The surface covered by the binder in this study lies on a BrnT family toxin from an Alphaproteobacteria bacterium. It takes in two helices, the short loop between them and the side of a neighbouring β-sheet, and it offers a mixture of hydrophobic side chains, polar groups and exposed backbone.

The target sequence was: MPLQIEFDPAKEATNLRVHGVSLAQAEALLEGFTVLQQDERFNYGETRIIAIGEIAGVEFTCVYTRRGEAYRVISLRRASRRERDVYREAKAAAARGEET

The binder began as this 72-residue helical miniprotein: QSEIEKLKKEFEKLLKIAKKLHKELGISDELVNMLEEAFNEAKNEKAKRKIIKFMKSFVKILKRTLEALKKQ

Predicted starting complex, target first:
């Protein structure tokens, strides 16, 4: 079944302006291998998940929350150099069958 | 022309369109520049086709966004 992606149109417009990428493209990232960088539980009643993944061989960082079965995407941006290094090492380790 | 040259030409057409759309929309073209580098570094047709598919989808989204702004 395809992932249920949703997002605020205002967030979409901002993400396009600031980062040059549509939040709709987060589905491709979320369907693949991901590394959870950090779980944030600062907001009362809401958990934000930070996922590092890839789309078409380019690493991205996606921030989202879960709304039932849906992924409410808040932002999607190019992964930082540190995040790319973390992702690439984790993916390579997984391909070798290693846990790191 | 080889299949790789066909893909390169197709990608360059999409790249030109995407850069024009980024300029018209006033948004960063950092992603497009990264995709250009990724396309040049991709070693096979399958990887290059994935990048082209992503670019096609992205161009479509940008065109819809621009059209919506012009109809305000």

All the structures and binding effects described here came from computation, and none from measurement. The starting design had no reliable modelled position on the target. Each trial made one substitution in the running best and was judged against it.

The first trial was Thr65Phe, in the binder's third helix, and the modelled interface was essentially unchanged. Neither the small threonine nor the large aromatic ring gave a convincing complex, so there were no contacts to compare. Thr65 stayed.

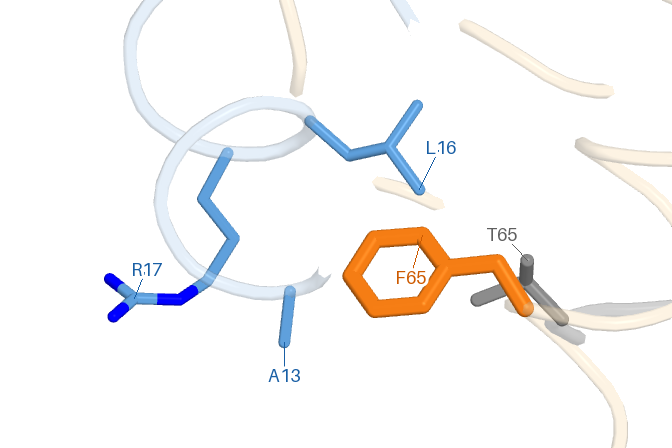
Thr65Phe near target Ala13, Leu16 and Arg17, with the old side chain in gray, the new one in orange and target residues in blue. In every panel, a dashed line is a polar contact in that particular model; the discussion ignores those that don't recur across predictions.

With Phe58Gln, in the same helix, predicted affinity increased sharply. The binder now had a well-defined position, in which Gln58 hydrogen-bonded to the backbone of target Gly20 and Ser22, formed another hydrogen bond with target Gln25 and packed against target Val21. A glutamine amide can both donate and accept hydrogen bonds, which probably suited this exposed loop backbone far better than a bulky phenyl ring. This design became the running best.

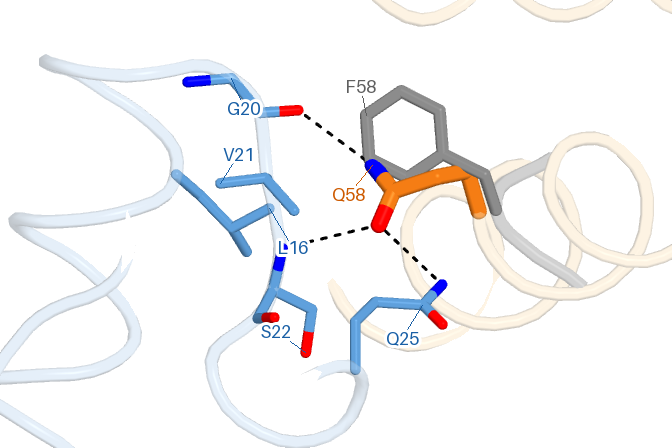
Phe58Gln beside target Gly20, Val21, Ser22 and Gln25.

The next trial, Gln58Asn, decreased predicted affinity. Asparagine has the same amide on a side chain one carbon shorter, and it only grazed target Gln25, losing the hydrogen bonds and the packing on target Val21. The amide apparently needed glutamine's reach to be useful here, and Gln58 was retained.

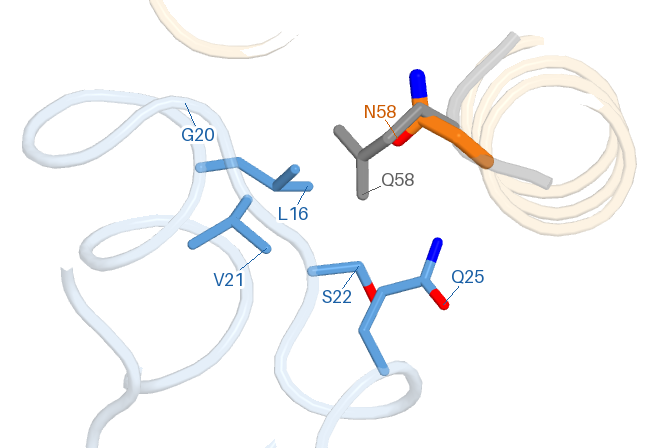
Gln58Asn with target Gly20, Val21, Ser22 and Gln25.

Gln58Leu left predicted affinity about where it was. Leucine still packed against target Val21, although it could make none of the hydrogen bonds. Elsewhere, binder Glu30 gained a salt bridge to target Arg78, and binder Leu31 traded its contact with target Val21 for one with Arg78. Binder Ile27 and Lys50 lost their contacts with target Leu16 and Ala56, respectively. The gains may have offset the losses, but with no net advantage the running best kept its glutamine.

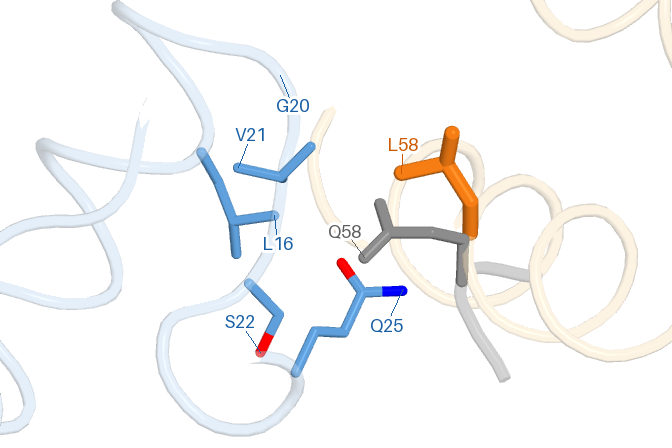
Gln58Leu and the target's Gly20, Val21, Ser22 and Gln25.

The modelled interface deteriorated badly with Ile61Lys. Binder Ile61, about one helical turn beyond Gln58, had rested against target Ser22, and with lysine there the binder no longer had a dependable placement. A flexible, charged side chain was probably a poor replacement for a compact hydrophobic one so close to the hydrogen-bonded loop. The substitution was dropped.

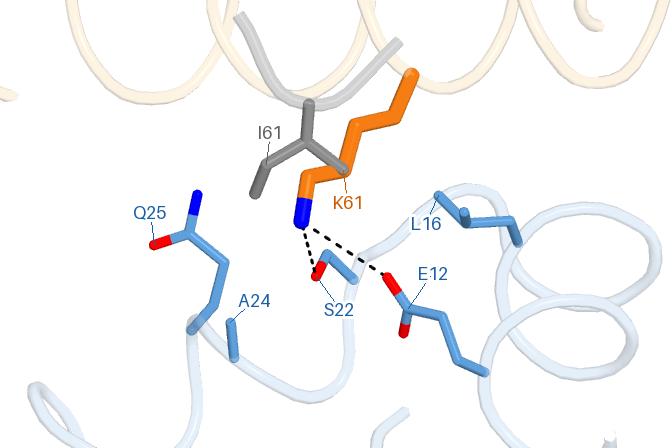
Ile61Lys near target Glu12, Leu16, Ser22 and Gln25.

Phe54Arg brought a large decrease in predicted affinity. Binder Phe54, also in the third helix, had lain against target Val21, Gln25, Ile55, Ala56 and Phe60, a mostly hydrophobic patch where the helices meet the sheet. The arginine variant gave no credible complex. Losing the ring and bringing a charge into these oily surroundings were both likely to be costly, and Phe54 remained.

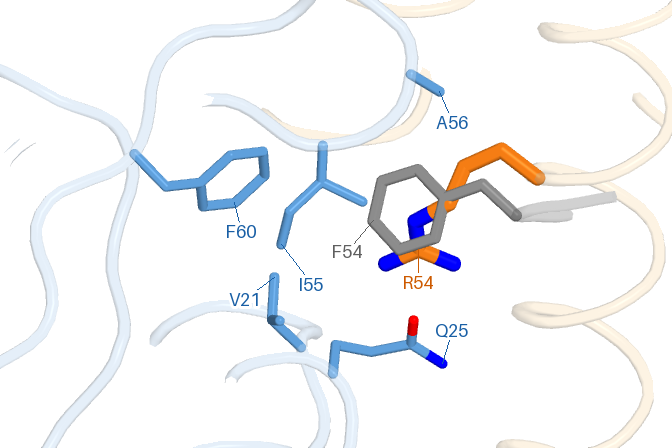
Phe54Arg among target Val21, Gln25, Ile55, Ala56 and Phe60.

Thr65Met made the modelled interface deteriorate. Threonine had only brushed target Leu16, whereas methionine packed against it. Binder Glu30 also gained a salt bridge to target Arg78, and binder Ile51 settled against target Ala56. These additions did not explain the decline, and they showed that more contacts need not mean a better design. Threonine was kept.

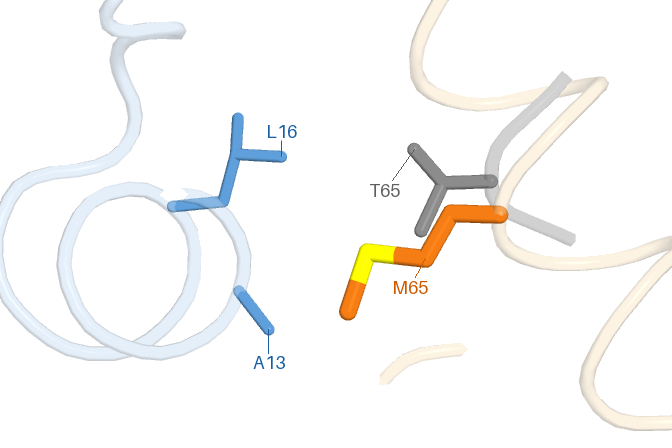
Thr65Met beside target Ala13 and Leu16.

When Phe54Trp was tried, predicted affinity decreased steeply. The phenylalanine's packing against target Val21, Ile55, Phe60 and their neighbours gave way to a model with no settled binding position. Tryptophan is aromatic too, but its double ring is larger and carries a polar NH, so the patch seemed to be selective about more than aromatic character. The running best was unchanged.

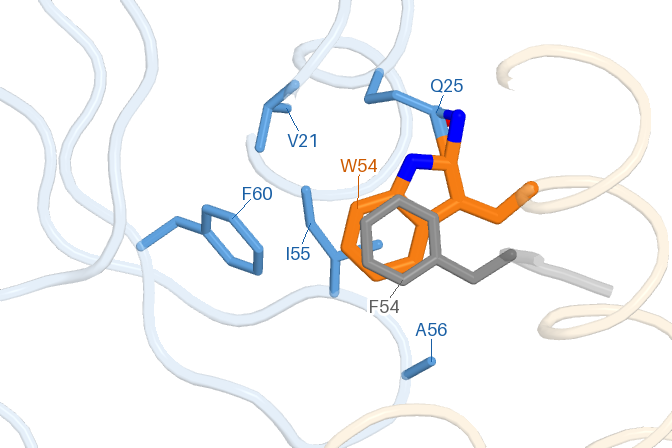
Phe54Trp with target Val21, Gln25, Ile55, Ala56 and Phe60.

After Ile51Thr, the modelled interface deteriorated severely. Binder Ile51, about a turn before Phe54, had made only glancing contact with target Ala56, yet the threonine variant could not be placed reliably. So light a contact did not account for so large an effect. One possibility is that isoleucine also supported the binder's own helical packing, which a smaller, more polar residue would do less well. Ile51 stayed.

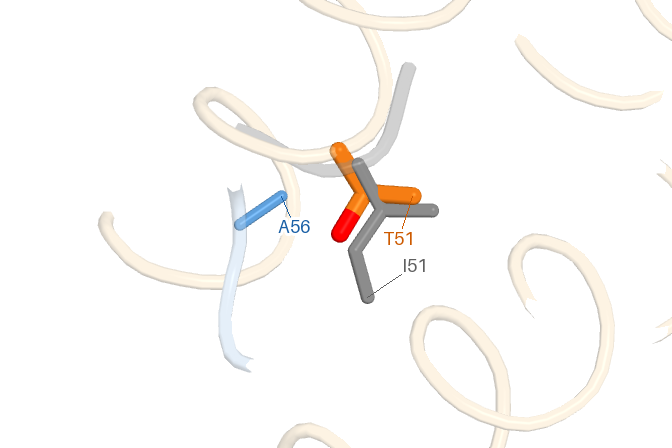
Ile51Thr next to target Ala56.

Predicted affinity decreased with Gln58Ile. Isoleucine made just a faint contact with target Gln25, in place of glutamine's hydrogen bonds and packing. Binder Ile27 also came away from target Leu16, and binder Phe54 from target Val21. Unlike its isomer leucine, isoleucine branches right next to the backbone, and that shape may have kept it from reaching Val21. It was not adopted.

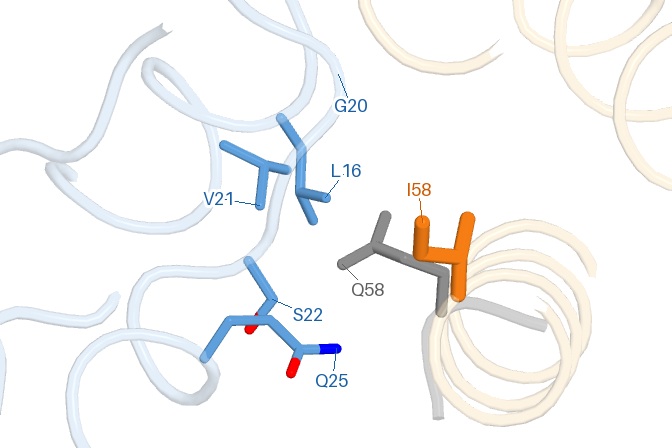
Gln58Ile facing target Gly20, Val21, Ser22 and Gln25.

Leu31Gly, in the binder's second helix, caused a large decrease in predicted affinity. Leu31 had packed against target Val21 and Phe60, sharing the hydrophobic patch with binder Phe54. With glycine, no trustworthy complex emerged. Removing the side chain would be expected to leave a gap, and glycine's flexibility may also have loosened the helix. Leucine was retained.

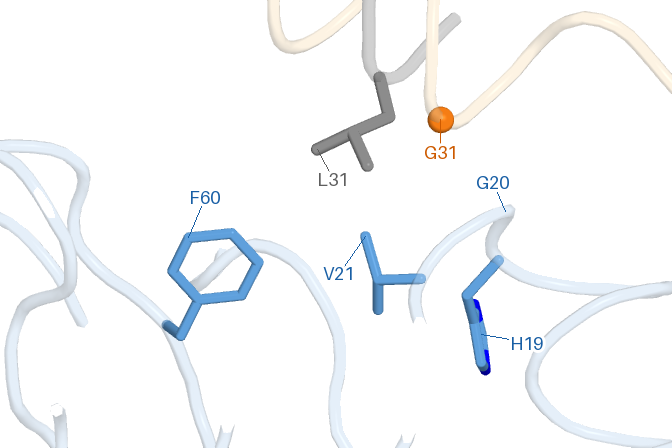
Leu31Gly near target His19, Gly20, Val21 and Phe60.

Ser57Thr, in the third helix, improved the modelled interface. Serine had hydrogen-bonded to target Gln25, while threonine, with its extra methyl group, packed against that residue. Binder Phe54 gained a hydrogen bond to Gln25 through its backbone and lost its contact with target Ala56. Gln25 thus kept a polar partner while gaining some packing, a plausible reason for the improvement. Thr57 joined Gln58 in the running best.

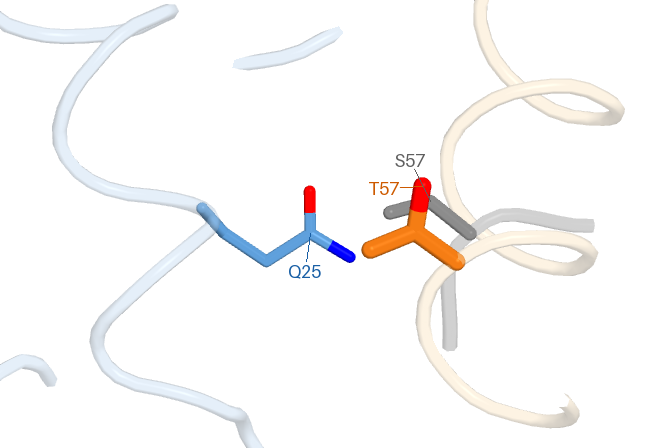
Ser57Thr beside target Gln25.

Met34Ile, in the second helix, increased predicted affinity. Both side chains packed against target Val58 and Arg78 on the sheet. The new contacts appeared some distance away, where binder Leu62 and Thr65 now packed against target Leu16. The shorter, stiffer isoleucine may have let the binder sit a little differently, bringing its third helix closer to the target. Ile34 was carried forward with Thr57 and Gln58.

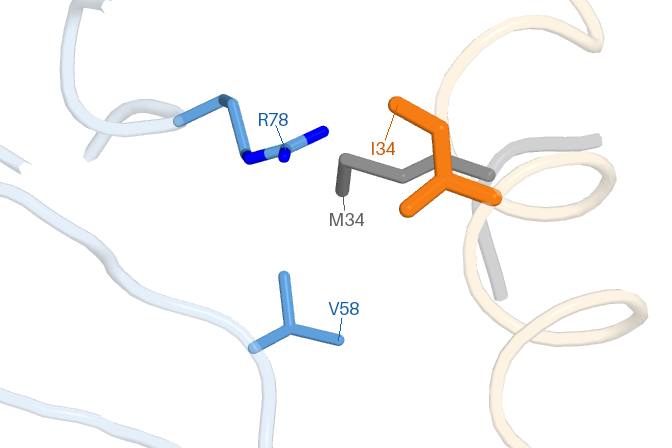
Met34Ile with target Val58 and Arg78.

The trial of Gln58Met produced a marked decrease in predicted affinity. Methionine only skimmed target Gly20 and Gln25, without glutamine's hydrogen bonds or its packing on target Val21. Binder Leu31 lost Val21 as well, and a new contact between binder Ile61 and target Leu16 evidently did not compensate. Like asparagine and isoleucine, methionine neither bonded to the loop nor packed against Val21, whereas the tolerated leucine had at least done the latter. Gln58 stayed.

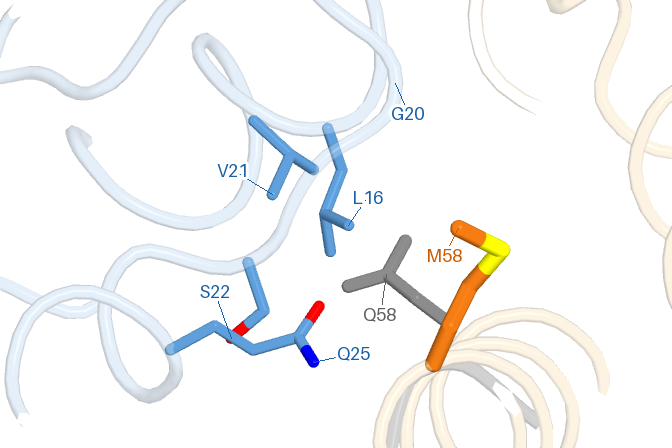
Gln58Met alongside target Gly20, Val21, Ser22 and Gln25.

With Thr65Arg, the modelled interface deteriorated. Arginine kept threonine's contact with target Leu16 and extended to target Ala13, while binder Ile27 gained target Gly20 and binder Phe54 regained target Ala56. However, binder Ile51 lost Ala56, and binder Gln58 no longer packed against target Val21. The longer side chain may have nudged the helix out of its preferred position, and it was not kept.

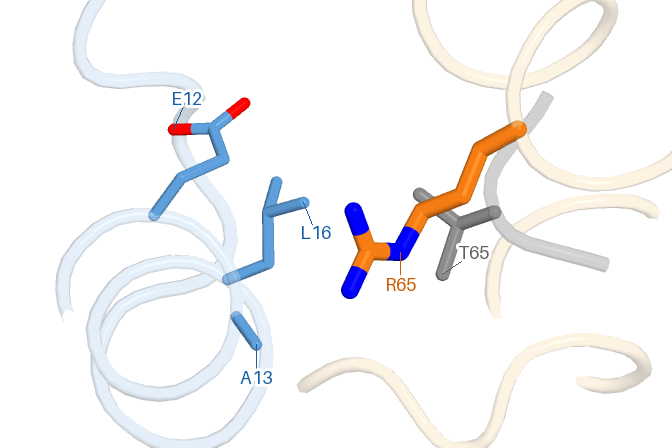
Thr65Arg near target Glu12, Ala13 and Leu16.

Phe54His decreased predicted affinity by a wide margin. Phenylalanine had packed against target Val21, Gln25, Ile55 and Phe60, with its backbone bonded to Gln25, but the histidine variant had no well-defined binding position. Histidine's ring is smaller and much more polar. Together with the arginine and tryptophan results, this suggested that the patch wanted a fully nonpolar side chain of about phenylalanine's size. Phe54 remained.

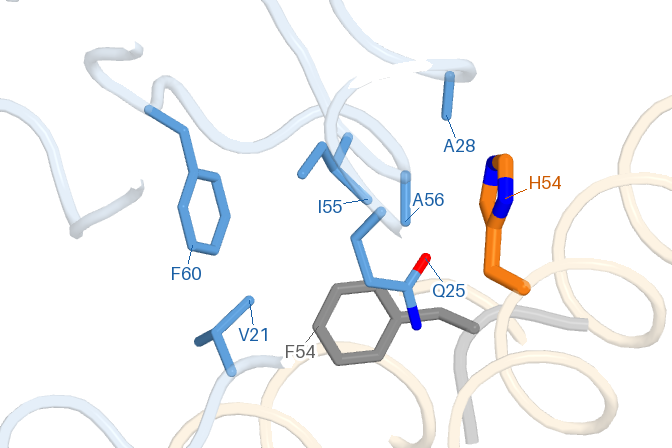
Phe54His among target Val21, Gln25, Ile55 and Phe60.

For Leu31Tyr, the modelled interface deteriorated greatly. Tyrosine kept leucine's contacts with target Val21 and Phe60, reached on to target Ile55 and Gln25, and hydrogen-bonded to the latter. The surrounding contacts shifted. Binder Ile27, Ala38 and Phe54 picked up target Gly20, Ala56 and Ala28, respectively, while binder Ile34 lost target Arg78 and binder Lys50 and Ile51 both lost Ala56. The large ring probably crowded a patch that Phe54 already occupied, and leucine was kept.

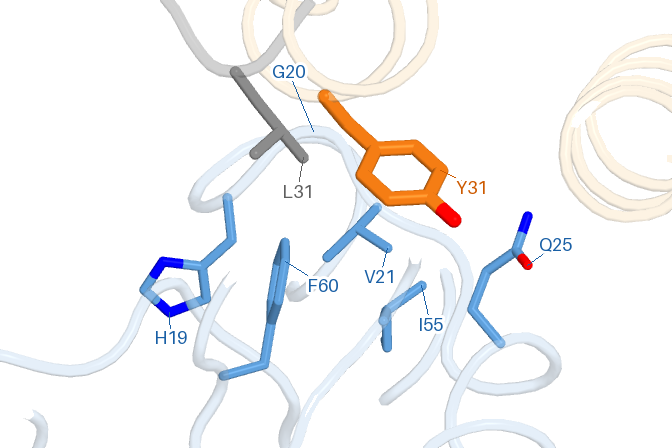
Leu31Tyr with target Val21, Gln25, Ile55 and Phe60.

Leu31Val made little difference to predicted affinity. The shorter valine held on to target Phe60 but not Val21. Binder Ile27 gained target Gly20 and binder Leu35 gained target Val58, while binder Gln58 lost its packing on Val21 and its hydrogen bond to target Gln25, and binder Leu62 left target Leu16. Position 31 seemed to accept a modest aliphatic side chain much more readily than glycine or tyrosine. With nothing gained overall, Leu31 stayed.

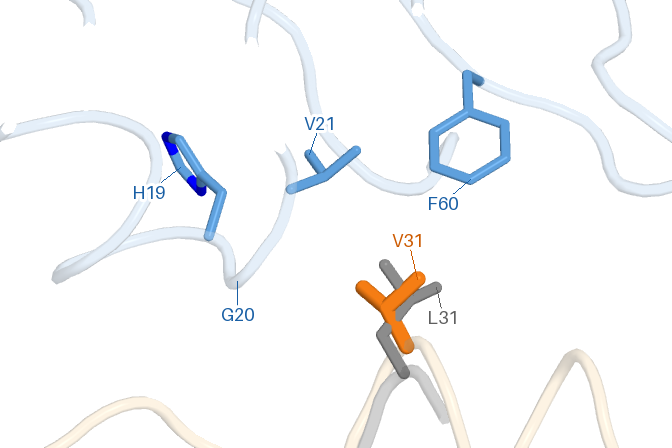
Leu31Val near target His19, Gly20, Val21 and Phe60.

Thr65Glu led to a steep decrease in predicted affinity. Glutamate packed against target Leu16 as threonine had, but binder Gln58 lost its contact with target Val21. That loss alone hardly explained the size of the drop. A negative charge beside a leucine, and not far from target Glu12, may have contributed. Since methionine and arginine had also fared worse than threonine, length may have mattered too. The substitution was discarded.

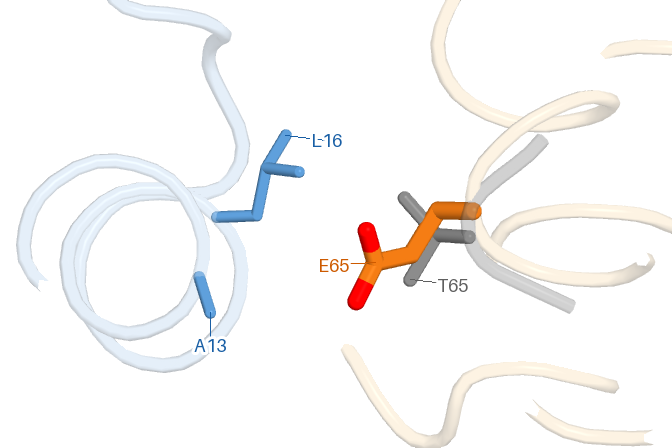
Thr65Glu beside target Ala13 and Leu16.

The best design overall was the starting sequence with Met34Ile + Ser57Thr + Phe58Gln. It had a confidently modelled interface and far higher predicted affinity than the start, with the largest step coming from Phe58Gln.

Its sequence was: QSEIEKLKKEFEKLLKIAKKLHKELGISDELVNILEEAFNEAKNEKAKRKIIKFMKTQVKILKRTLEALKKQ

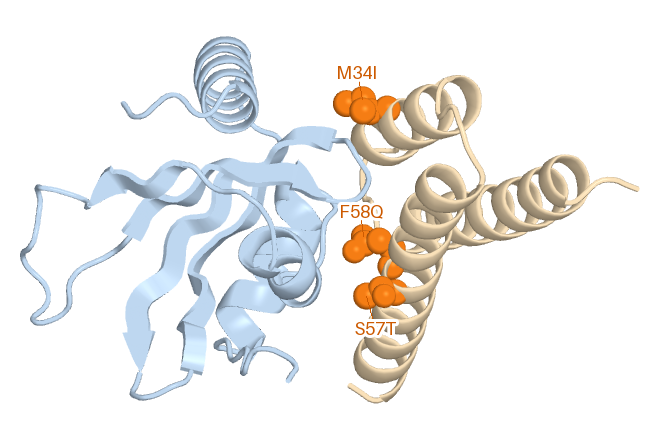
The final complex, with the target in pale blue, the binder in pale orange and the side chains that differ from the start as orange spheres.

Taken together, the predictions favored a binder that fitted the hydrophobic patch around target Val21, Ile55 and Phe60 closely and met the adjacent loop with hydrogen bonds. On the patch, they favored phenylalanine at binder position 54, supported by leucine or valine at 31. At the loop, they favored glutamine at 58, long enough to reach the backbone of target Gly20 and Ser22 as well as Gln25. Leucine was the only alternative tried there that held level.

Around that centre, the predictions preferred compact side chains: threonine at binder position 57 against target Gln25, isoleucine at 34 against target Val58 and Arg78, isoleucine at 51 by target Ala56, and isoleucine at 61 by target Ser22. Target Leu16 was covered by binder Ile27, Leu62 and Thr65, although only the last of these positions was varied.

The choices to avoid, by the same predictions, were larger or more polar replacements for binder Phe54, glycine or tyrosine at 31, threonine at 51, lysine at 61, and long side chains at 65, especially glutamate. At 58, they disfavored residues that neither bonded to the loop nor packed against target Val21. Extra contacts were a poor guide on this surface, where the size, shape and polarity of each side chain appeared to count for more.